# Fitting an antibody to an acidic helix and its neighboring strand

A surface that mixes carboxylates with aromatic and aliphatic side chains poses a chemical problem: a binder has to cover the greasy parts while compensating any charged group that it takes out of water. Here that surface belonged to an Lrp/AsnC family transcriptional regulator from the Asgard group, and the binder was an antibody Fv. All structures and outcomes below were predicted by a structural model, so they are plausible but have not been verified by measurement.

Target sequence: MVKAYILINVKGGTEYELYEKLMDLPGLIEIALVWGLFDLILQVEADNSKALNKLVTEKIRKFQNISNTITMFIQETGE

Starting Fv: VH: QVQLVQSGAEVKKPGSSVKVSCKASGGTFENVLIHWVRQAPGQGLEWIGRINPEYDLINYNQKFKGRATITADKSTSTAYMELSSLRSEDTAVYYCARKYLPDGSSKTYWGQGTLVTVSS VL: QIQLTQSPSSLSASVGDRVTITCSASSSVRPLYWYQQKPGKAPKAWIYYATRLQSGVPSRFSGSGSGTDYTLTISSLQPEDFATYYCQQEYKPINTFGGGTKVEIK

Predicted structure:
């Protein structure tokens, strides 16, 4: 299992629409609307990095109102 | 135009179960959430649960977990809510509500309601 | 679980009055919705995402707020506006309704 944060920017104040579309995303651990450089932050998990990249490209980036995404793989620590 | 039609009123005895149906006549179950909400006489709205038919993902109000069962049949565009172990305080109008998730708006359509009376 | 408190629970007003209804959440919510319900009828979607009017809702209605505090305002009350108004929230993915605010003829 691998985990990542996905940072998302959207077009023209459409963050609530995307929030609702992603709320039931398989593998979603957490979703938040945020202030700052990005509009949404997701925490997701997948079986491996290949599966996680596939989740991003096929289930997230398919939405036309997304302008940018950044995938940040989470390092396992002794948190 | 999406129209939601619910099954007819029912009178039930305490301890029995009821299953309410909700059929969409003008749309599909793509990009939709189906919510179940009830309203006891003279009271406010109370959320029972929801289903996302795309992922077969179901969530319940903790109050109803163990008594409520929500299902959907994509082939007939029909959602169901079954409530077991009925008691008099379950007397209410039961609504289905369809939340449509596509492009730029969040539109909720409500069924006409189904009165369930639990008594004698 | 997030609790929504609507205030007032009821109010009496005259045609032409400005009416303000509040919805306070026990913690920050997203998104926030408003519904209108008349006696004997199903609720109608009225305002979504706190500020956006549903199609067919008169422009005298407005919504505002963010975080924990939200309002529905009617700038000049009309006879058809006498109803009960509910706020509703969704937070992953648990939904809660406010207790309702009944707007009555004075």
């Amino acid at each position: 299992m691998v985990k990542a944060y996905i940072l998302i920017n959207v077009k023209g104040g459409t963050e609530y629409e995307l929030y609702e579309k992603l709320m039931d995303l398989p593998g979603l651990i957490e979703i938040a609307l945020v202030w700052g450089l990005f509009d949404l932050i997701l925490q997701v998990e997948a079986d491996n990095s290949k599966a996680l990249n596939k989740l991003v490209t096929e289930k997230i980036r398919k939405f036309q109102n997304i302008s940018n995404t950044i995938t940040m793989f989470i390092q396992e620590t002794g948190e | 135009q999406v129209q939601l039609v619910q099954s007819g009123a029912e009178v039930k005895k305490p301890g029995s179960s009821v299953k309410v149906s909700c059929k969409a006549s003008g749309g599909t179950f793509e990009n939709v959430l189906i919510h179940w909400v009830r309203q006891a006489p003279g009271q406010g709205l109370e959320w029972i649960g929801r289903i996302n038919p795309e992922y077969d993902l179901i969530n319940y109000n903790q109050k109803f977990k163990g008594r409520a069962t929500i299902t959907a049949d994509k082939s007939t565009s029909t959602a169901y809510m079954e409530l077991s172990s009925l008691r008099s305080e379950d007397t209410a109008v039961y609504y289905c509500a369809r939340k449509y998730l596509p492009d730029g708006s969040s539109k909720t359509y409500w069924g006409q309601g189904t009165l369930v009376t639990v008594s004698s | 679980q997030i609790q929504l408190t609507q205030s007032p629970s009821s109010l009496s007003a005259s045609v032409g009055d400005r009416v303000t209804i509040t919805c306070s959440a026990s913690s920050s919510v997203r998104p926030l919705y408003w519904y209108q319900q008349k006696p004997g009828k199903a609720p109608k979607a009225w305002i979504y995402y706190a500020t956006r009017l549903q199609s067919g809702v008169p422009s005298r209605f407005s919504g505002s707020g963010s975080g924990t505090d939200y309002t529905l305002t009617i700038s000049s009350l009309q006879p058809e506006d006498f109803a009960t108004y509910y706020c509703q929230q969704e937070y992953k993915p648990i939904n809660t309704f406010g207790g309702g605010t009944k707007v009555e003829i004075k």

Numbering runs sequentially along each chain and follows no antibody scheme. Binder residues are marked heavy or light, and all others belong to the target.

The site comprised a helix bearing E15, Y16, E17, Y19, E20 and M23, a loop with D24, P26 and L28, and a strand from I29 to L33 that led into V34 and W35. Each mutant was made from, and compared with, the best design so far, called the reference.

## The helix and the loop beyond it

The first mutant swapped P to R at light position 93, in CDR-L3. Judged against the reference, its predicted hold on the target was firmer. Proline had only grazed M23, whereas arginine lay against it, hydrogen-bonded to its backbone and formed a salt bridge with D24. An unfavorable approach of light E90 to E20 also disappeared. A long cation probably suited this end of the helix, where backbone carbonyls lay beside an acid. The swap was kept.

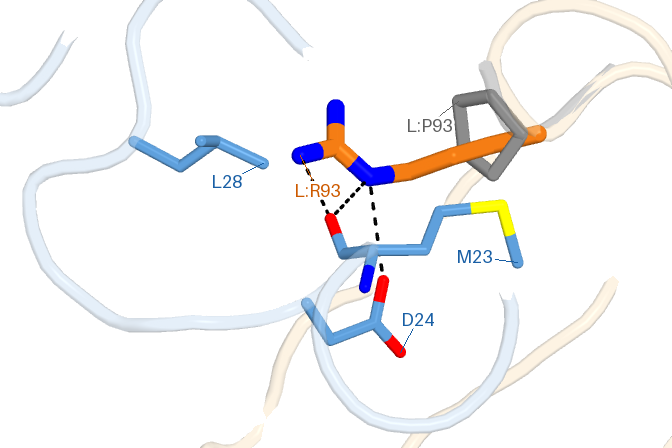
P to R at light 93 is shown near M23, D24 and L28, with the old side chain gray, the new one orange and target residues blue. Here and below, any dashes link polar atoms that lie close in one sampled model; the text goes by what most predictions agree on, which may be fewer bonds.

Next came K to Q at heavy position 99, in CDR-H3. This mutant was predicted to bind about as well as the reference. A salt bridge with E20 became a neutral hydrogen bond, while heavy S106 lost its bond to E20 and light E90 and light R93 drew away from M23. A positive charge here seemed dispensable, but with nothing gained, lysine stayed.

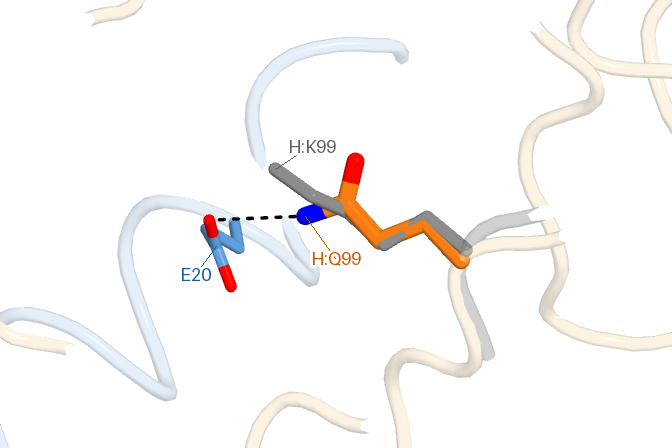
K to Q at heavy 99 is shown beside target E20.

With P to I at light position 31, in CDR-L1, modelled binding outperformed the reference. Proline had scarcely reached E20; isoleucine rested against both E20 and Y19. Its neighbor, light R30, gained packing and a hydrogen bond with Y19, and bonded to the backbone of target I31. The branched hydrocarbon may have covered the helix better, and removing proline's ring may have let the loop adjust. This became the reference.

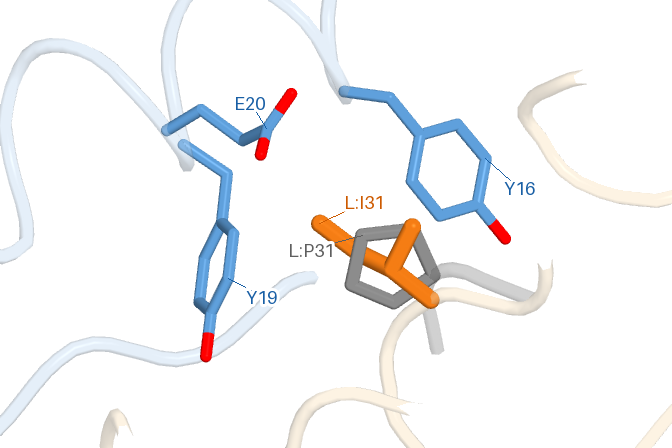
P to I at light 31 is shown with target Y16, Y19 and E20.

The swap of Y to T at heavy position 55, in CDR-H2, was instructive because it impaired predicted binding. Tyrosine had covered D24 and P26, while threonine only brushed D24. Aromatic rings sit well against proline, and the short replacement probably left that loop uncovered. Tyrosine was retained.

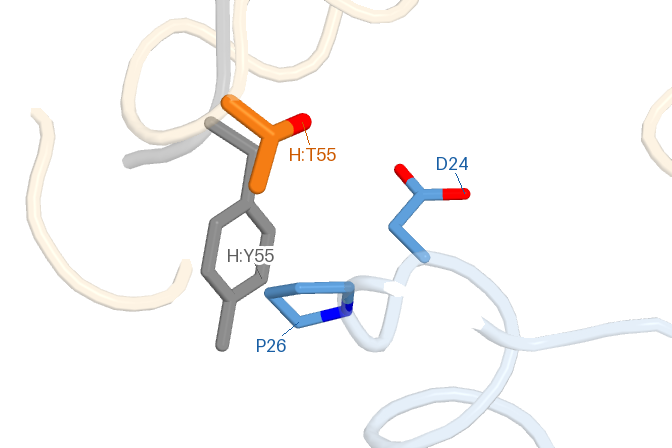
Y to T at heavy 55 is shown with target D24 and P26.

## The strand and the light-chain loops

One mutant combined three light-chain swaps: R to M at position 30 in CDR-L1, and K to N at position 92 and N to Y at position 95 in CDR-L3. Its computed grip was firmer than that of the reference.

Light R30 had engaged Y19, E30 and the backbone of target I31. In a shifted pose, methionine instead lay on target L33 and W35, with its own backbone bonded to Y16. Light K92 had hardly met Y19, but light N92 bonded to it through the main chain, packed against E30 and bonded to the backbone of target I31, inheriting the arginine's former partners. Light 95 went from no stable contact to a faint one with M23.

Elsewhere, heavy L33 reached M23, light I31 traded E20 for target Y16 and L33, and heavy Y55 and heavy L101 lost their packing on D24 and E20, respectively. No single swap could take the credit, and all three were carried forward.

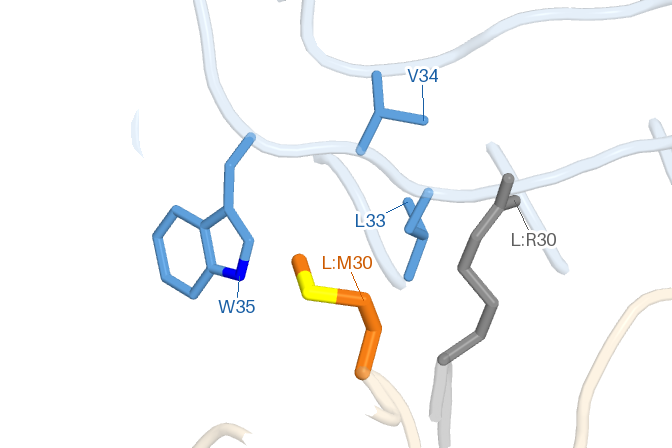
R to M at light 30 is shown with target L33, V34 and W35, the old binder overlaid on the new pose.

## Around the acids D24 and E20

For R to Q at heavy position 50, in CDR-H2, the prediction was weaker binding. Arginine had formed a salt bridge with D24, and glutamine found no lasting partner. Heavy Y55 and heavy L101 regained their packing, but heavy L33 left M23, and light M30 slid from Y16 and W35 to Y19. Glutamine presumably lacked both the reach and the charge that suited D24, so arginine stayed.

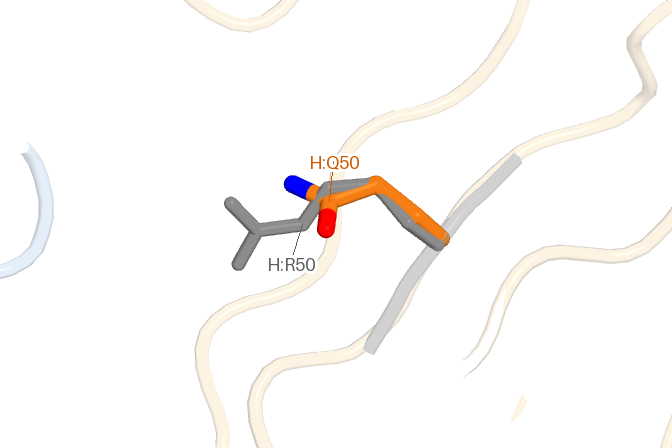
R to Q at heavy 50 is shown with the old binder overlaid on the new pose and no target residue near enough to draw.

With E to F at light position 90, in CDR-L3, computed binding fell short of the reference. Glutamate had touched Y19 and hydrogen-bonded to it. Phenylalanine spread across Y19, E20 and M23 but could not supply that bond. The pose shifted, bringing heavy E54 into salt bridges with K59 and K62 while heavy L33 and light M30 lost contacts. The ring's bulk may have displaced a better overall fit, and the swap was dropped.

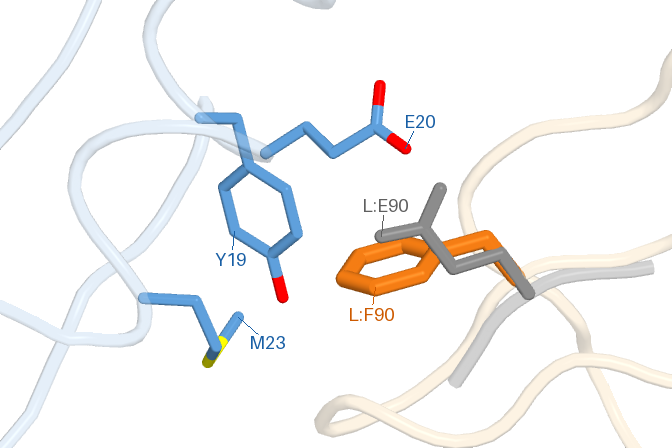
E to F at light 90 is shown with target Y19, E20 and M23, the old binder overlaid on the new pose.

Swapping L to S at heavy position 101, in CDR-H3, was informative because it hardly moved predicted binding. Leucine had skimmed E20 and M23, and serine hydrogen-bonded to E20. Meanwhile, heavy L33 left M23, and light M30 exchanged Y16 and W35 for Y19 and A32. A bond to a carboxylate may only have repaid the cost of displacing water. The reference stood.

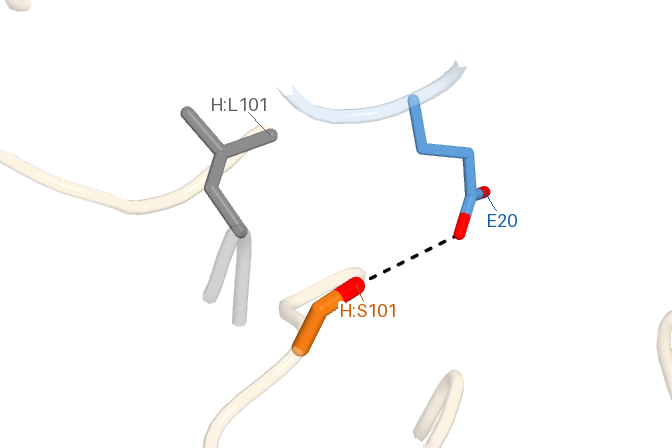
L to S at heavy 101 is shown with target E20, the old binder overlaid on the new pose.

Another mutant put L to N at heavy position 101, and its expected hold was neither firmer nor looser. Asparagine also replaced leucine's glancing contacts with a hydrogen bond to E20, with similar rearrangements nearby. The position appeared to accept either a greasy or a small polar side chain, and leucine remained.

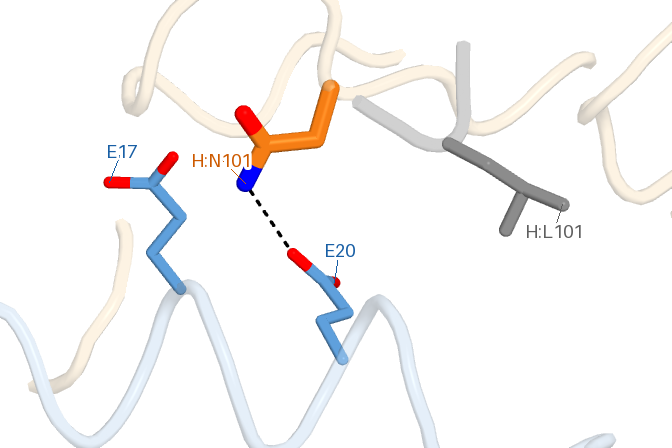
L to N at heavy 101 is shown with target E17 and E20, the old binder overlaid on the new pose.

For K to T at heavy position 99, predicted binding came out about the same. In this reference, lysine made only marginal contact with E20. Threonine had no persistent partner, although heavy P102 now met K21. Like the glutamine mutant, this suggested that the lysine contributed little at these stages. The swap was not adopted.

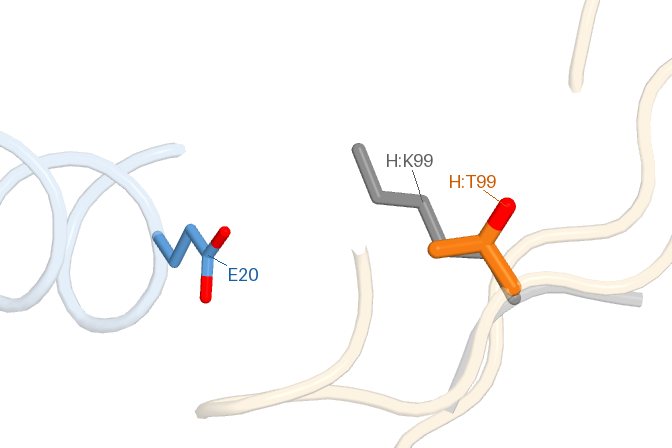
K to T at heavy 99 is shown beside target E20.

## The light chain across helix and strand

With M to V at light position 30, modelled binding paralleled the reference. Valine preserved the packing on target L33 and W35 and extended it to Y16 and V34. However, the backbone bond to Y16 was lost, as was that from light N92 to Y19. Extra packing may have offset the missing bonds, and methionine stayed.

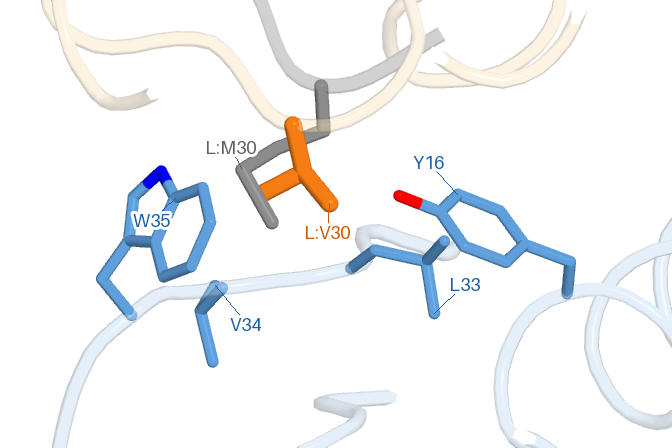
M to V at light 30 is shown with target Y16, L33, V34 and W35.

The swap of R to N at light position 93 deserved a look because it weakened predicted binding. By now arginine lay along M23 and L28 and bonded to the backbones of M23 and I29. Asparagine barely reached M23 and D24, and heavy L33 and light M30 again lost contacts. Since proline had also done worse than arginine, this position probably needed length as well as hydrogen-bond donors. Arginine was retained.

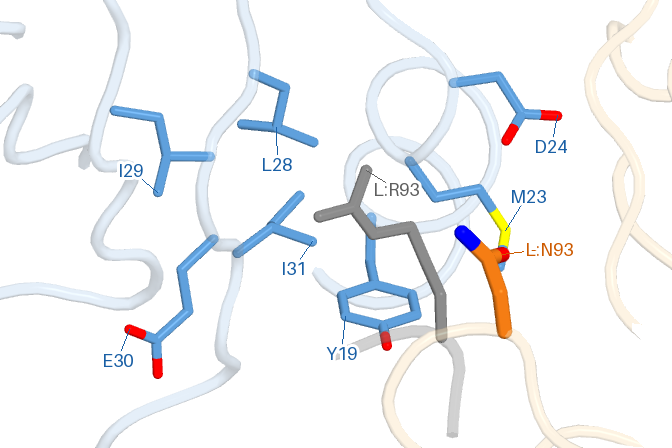
R to N at light 93 is shown with target Y19, M23, D24, L28, I29, E30 and I31.

After Y to P at light position 49, in CDR-L2, the computed hold was looser than the reference's. Tyrosine had packed against Y16 and hydrogen-bonded to E20; proline kept only the packing. The pose shifted, with heavy E54 reaching K59 and K62 and light M30 losing its Y16 bond and W35 contact. Either the missing phenol or proline's backbone constraint could have been responsible. Tyrosine stayed.

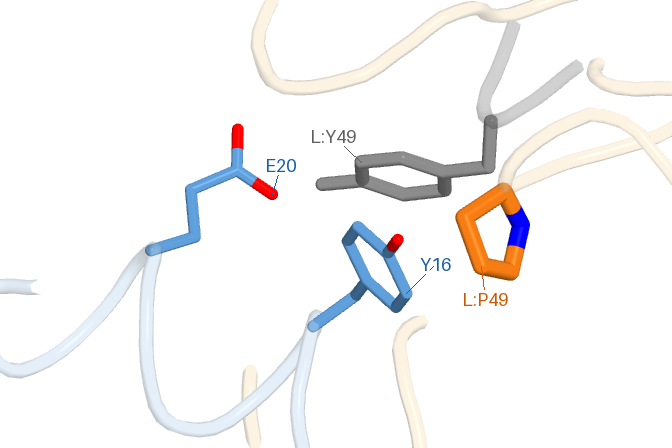
Y to P at light 49 is shown with target Y16 and E20.

## The flanks at D24 and W35

For L to V at heavy position 57, in CDR-H2, the prediction was stronger binding. Both side chains rested on D24, and the only added contact was heavy L101 against E20. The smaller residue may have let the heavy chain settle differently, but the contacts did not clearly explain the gain. Valine entered the reference.

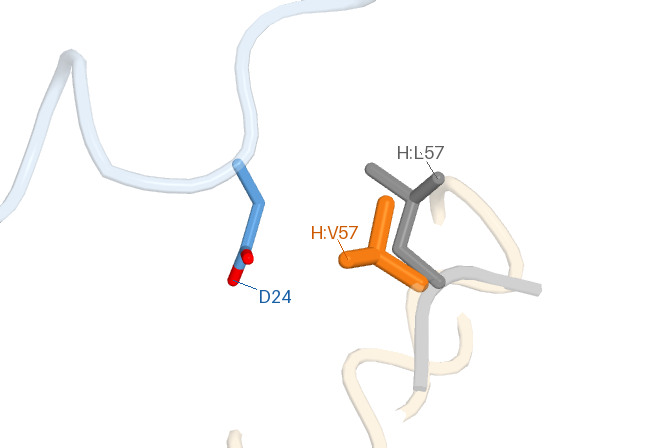
L to V at heavy 57 is shown beside target D24.

With M to R at light position 30, which restored the starting residue, predicted binding surpassed the reference. Arginine gave up methionine's backbone bond to Y16 but still covered target L33 and W35, adding a salt bridge with E15 and a bond to the backbone of V34. Heavy K99 and light Y33 gained bonds to Y16, while light Y49 released E20.

Arginine apparently offered the nonpolar surface of methionine or valine together with a useful charged tip. This hinted that the triple mutant had owed its gain to light 92, light 95 or both. The swap was kept.

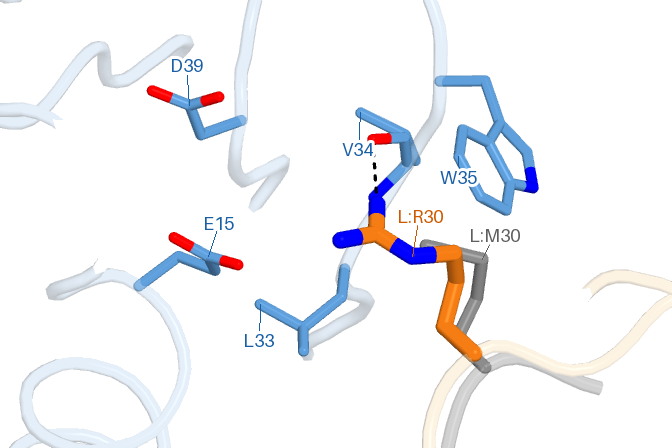
M to R at light 30 is shown with target E15, L33, V34, W35 and D39.

Swapping I to L at light position 31 was instructive because it impaired modelled binding. Both isomers touched target Y16, Y19 and L33. With leucine, however, heavy K99 and light Y33 lost their bonds to Y16, although light Y49 regained E20 and light R30 packed against V34. Moving the branch point probably disturbed the fit around Y16, so isoleucine remained.

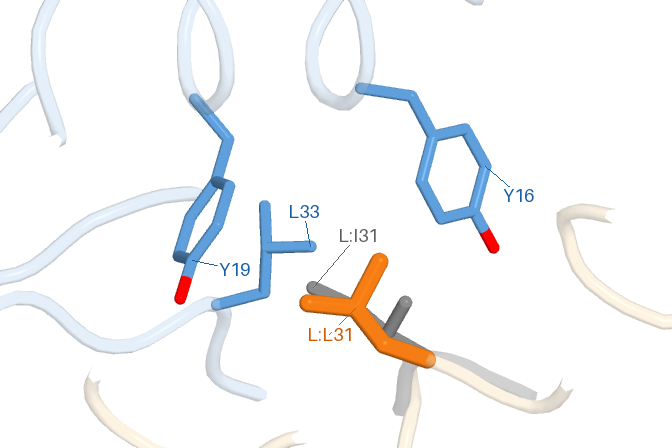
I to L at light 31 is shown with target Y16, Y19 and L33.

## The whole interface

The best design was the reference obtained by restoring light R30, and it was predicted to bind far better than the start, with a confidently modelled interface. It differed from the start by heavy V57, light I31, light N92, light R93 and light Y95.

Final Fv: VH: QVQLVQSGAEVKKPGSSVKVSCKASGGTFENVLIHWVRQAPGQGLEWIGRINPEYDVINYNQKFKGRATITADKSTSTAYMELSSLRSEDTAVYYCARKYLPDGSSKTYWGQGTLVTVSS VL: QIQLTQSPSSLSASVGDRVTITCSASSSVRILYWYQQKPGKAPKAWIYYATRLQSGVPSRFSGSGSGTDYTLTISSLQPEDFATYYCQQEYNRIYTFGGGTKVEIK

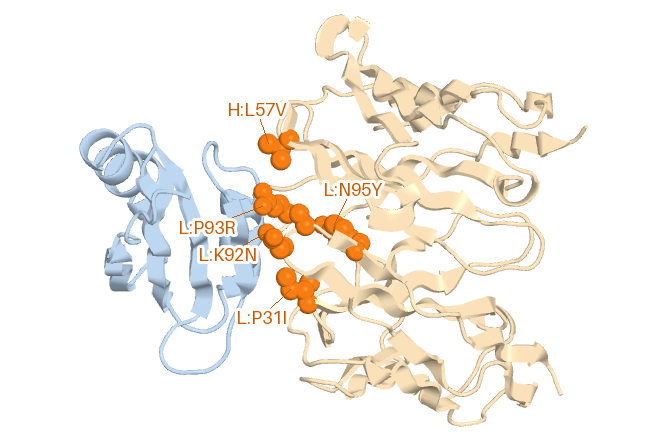
The final complex is shown with the target pale blue, the binder pale orange and side chains that differ from the start as orange spheres.

Overall, the predictions favored long, positive side chains around the site: heavy R50 at D24, light R93 at the backbones of M23 and I29, and, once CDR-L3 had changed, light R30 between E15 and W35. Between them, they preferred β-branched isoleucine at light 31 against the target's tyrosines, a hydrogen-bonding glutamate at light 90 and tyrosine at light 49. Light N92 bonded to the strand, though its contribution was never isolated. Near the D24 loop, valine did better than leucine at heavy 57, and tyrosine better than threonine at heavy 55. Heavy 99 and heavy 101 tolerated the swaps tried.

The predictions argued against short neutral amides at heavy 50 or light 93, a bulky nonpolar ring at light 90, proline at light 49, and either proline or leucine at light 31.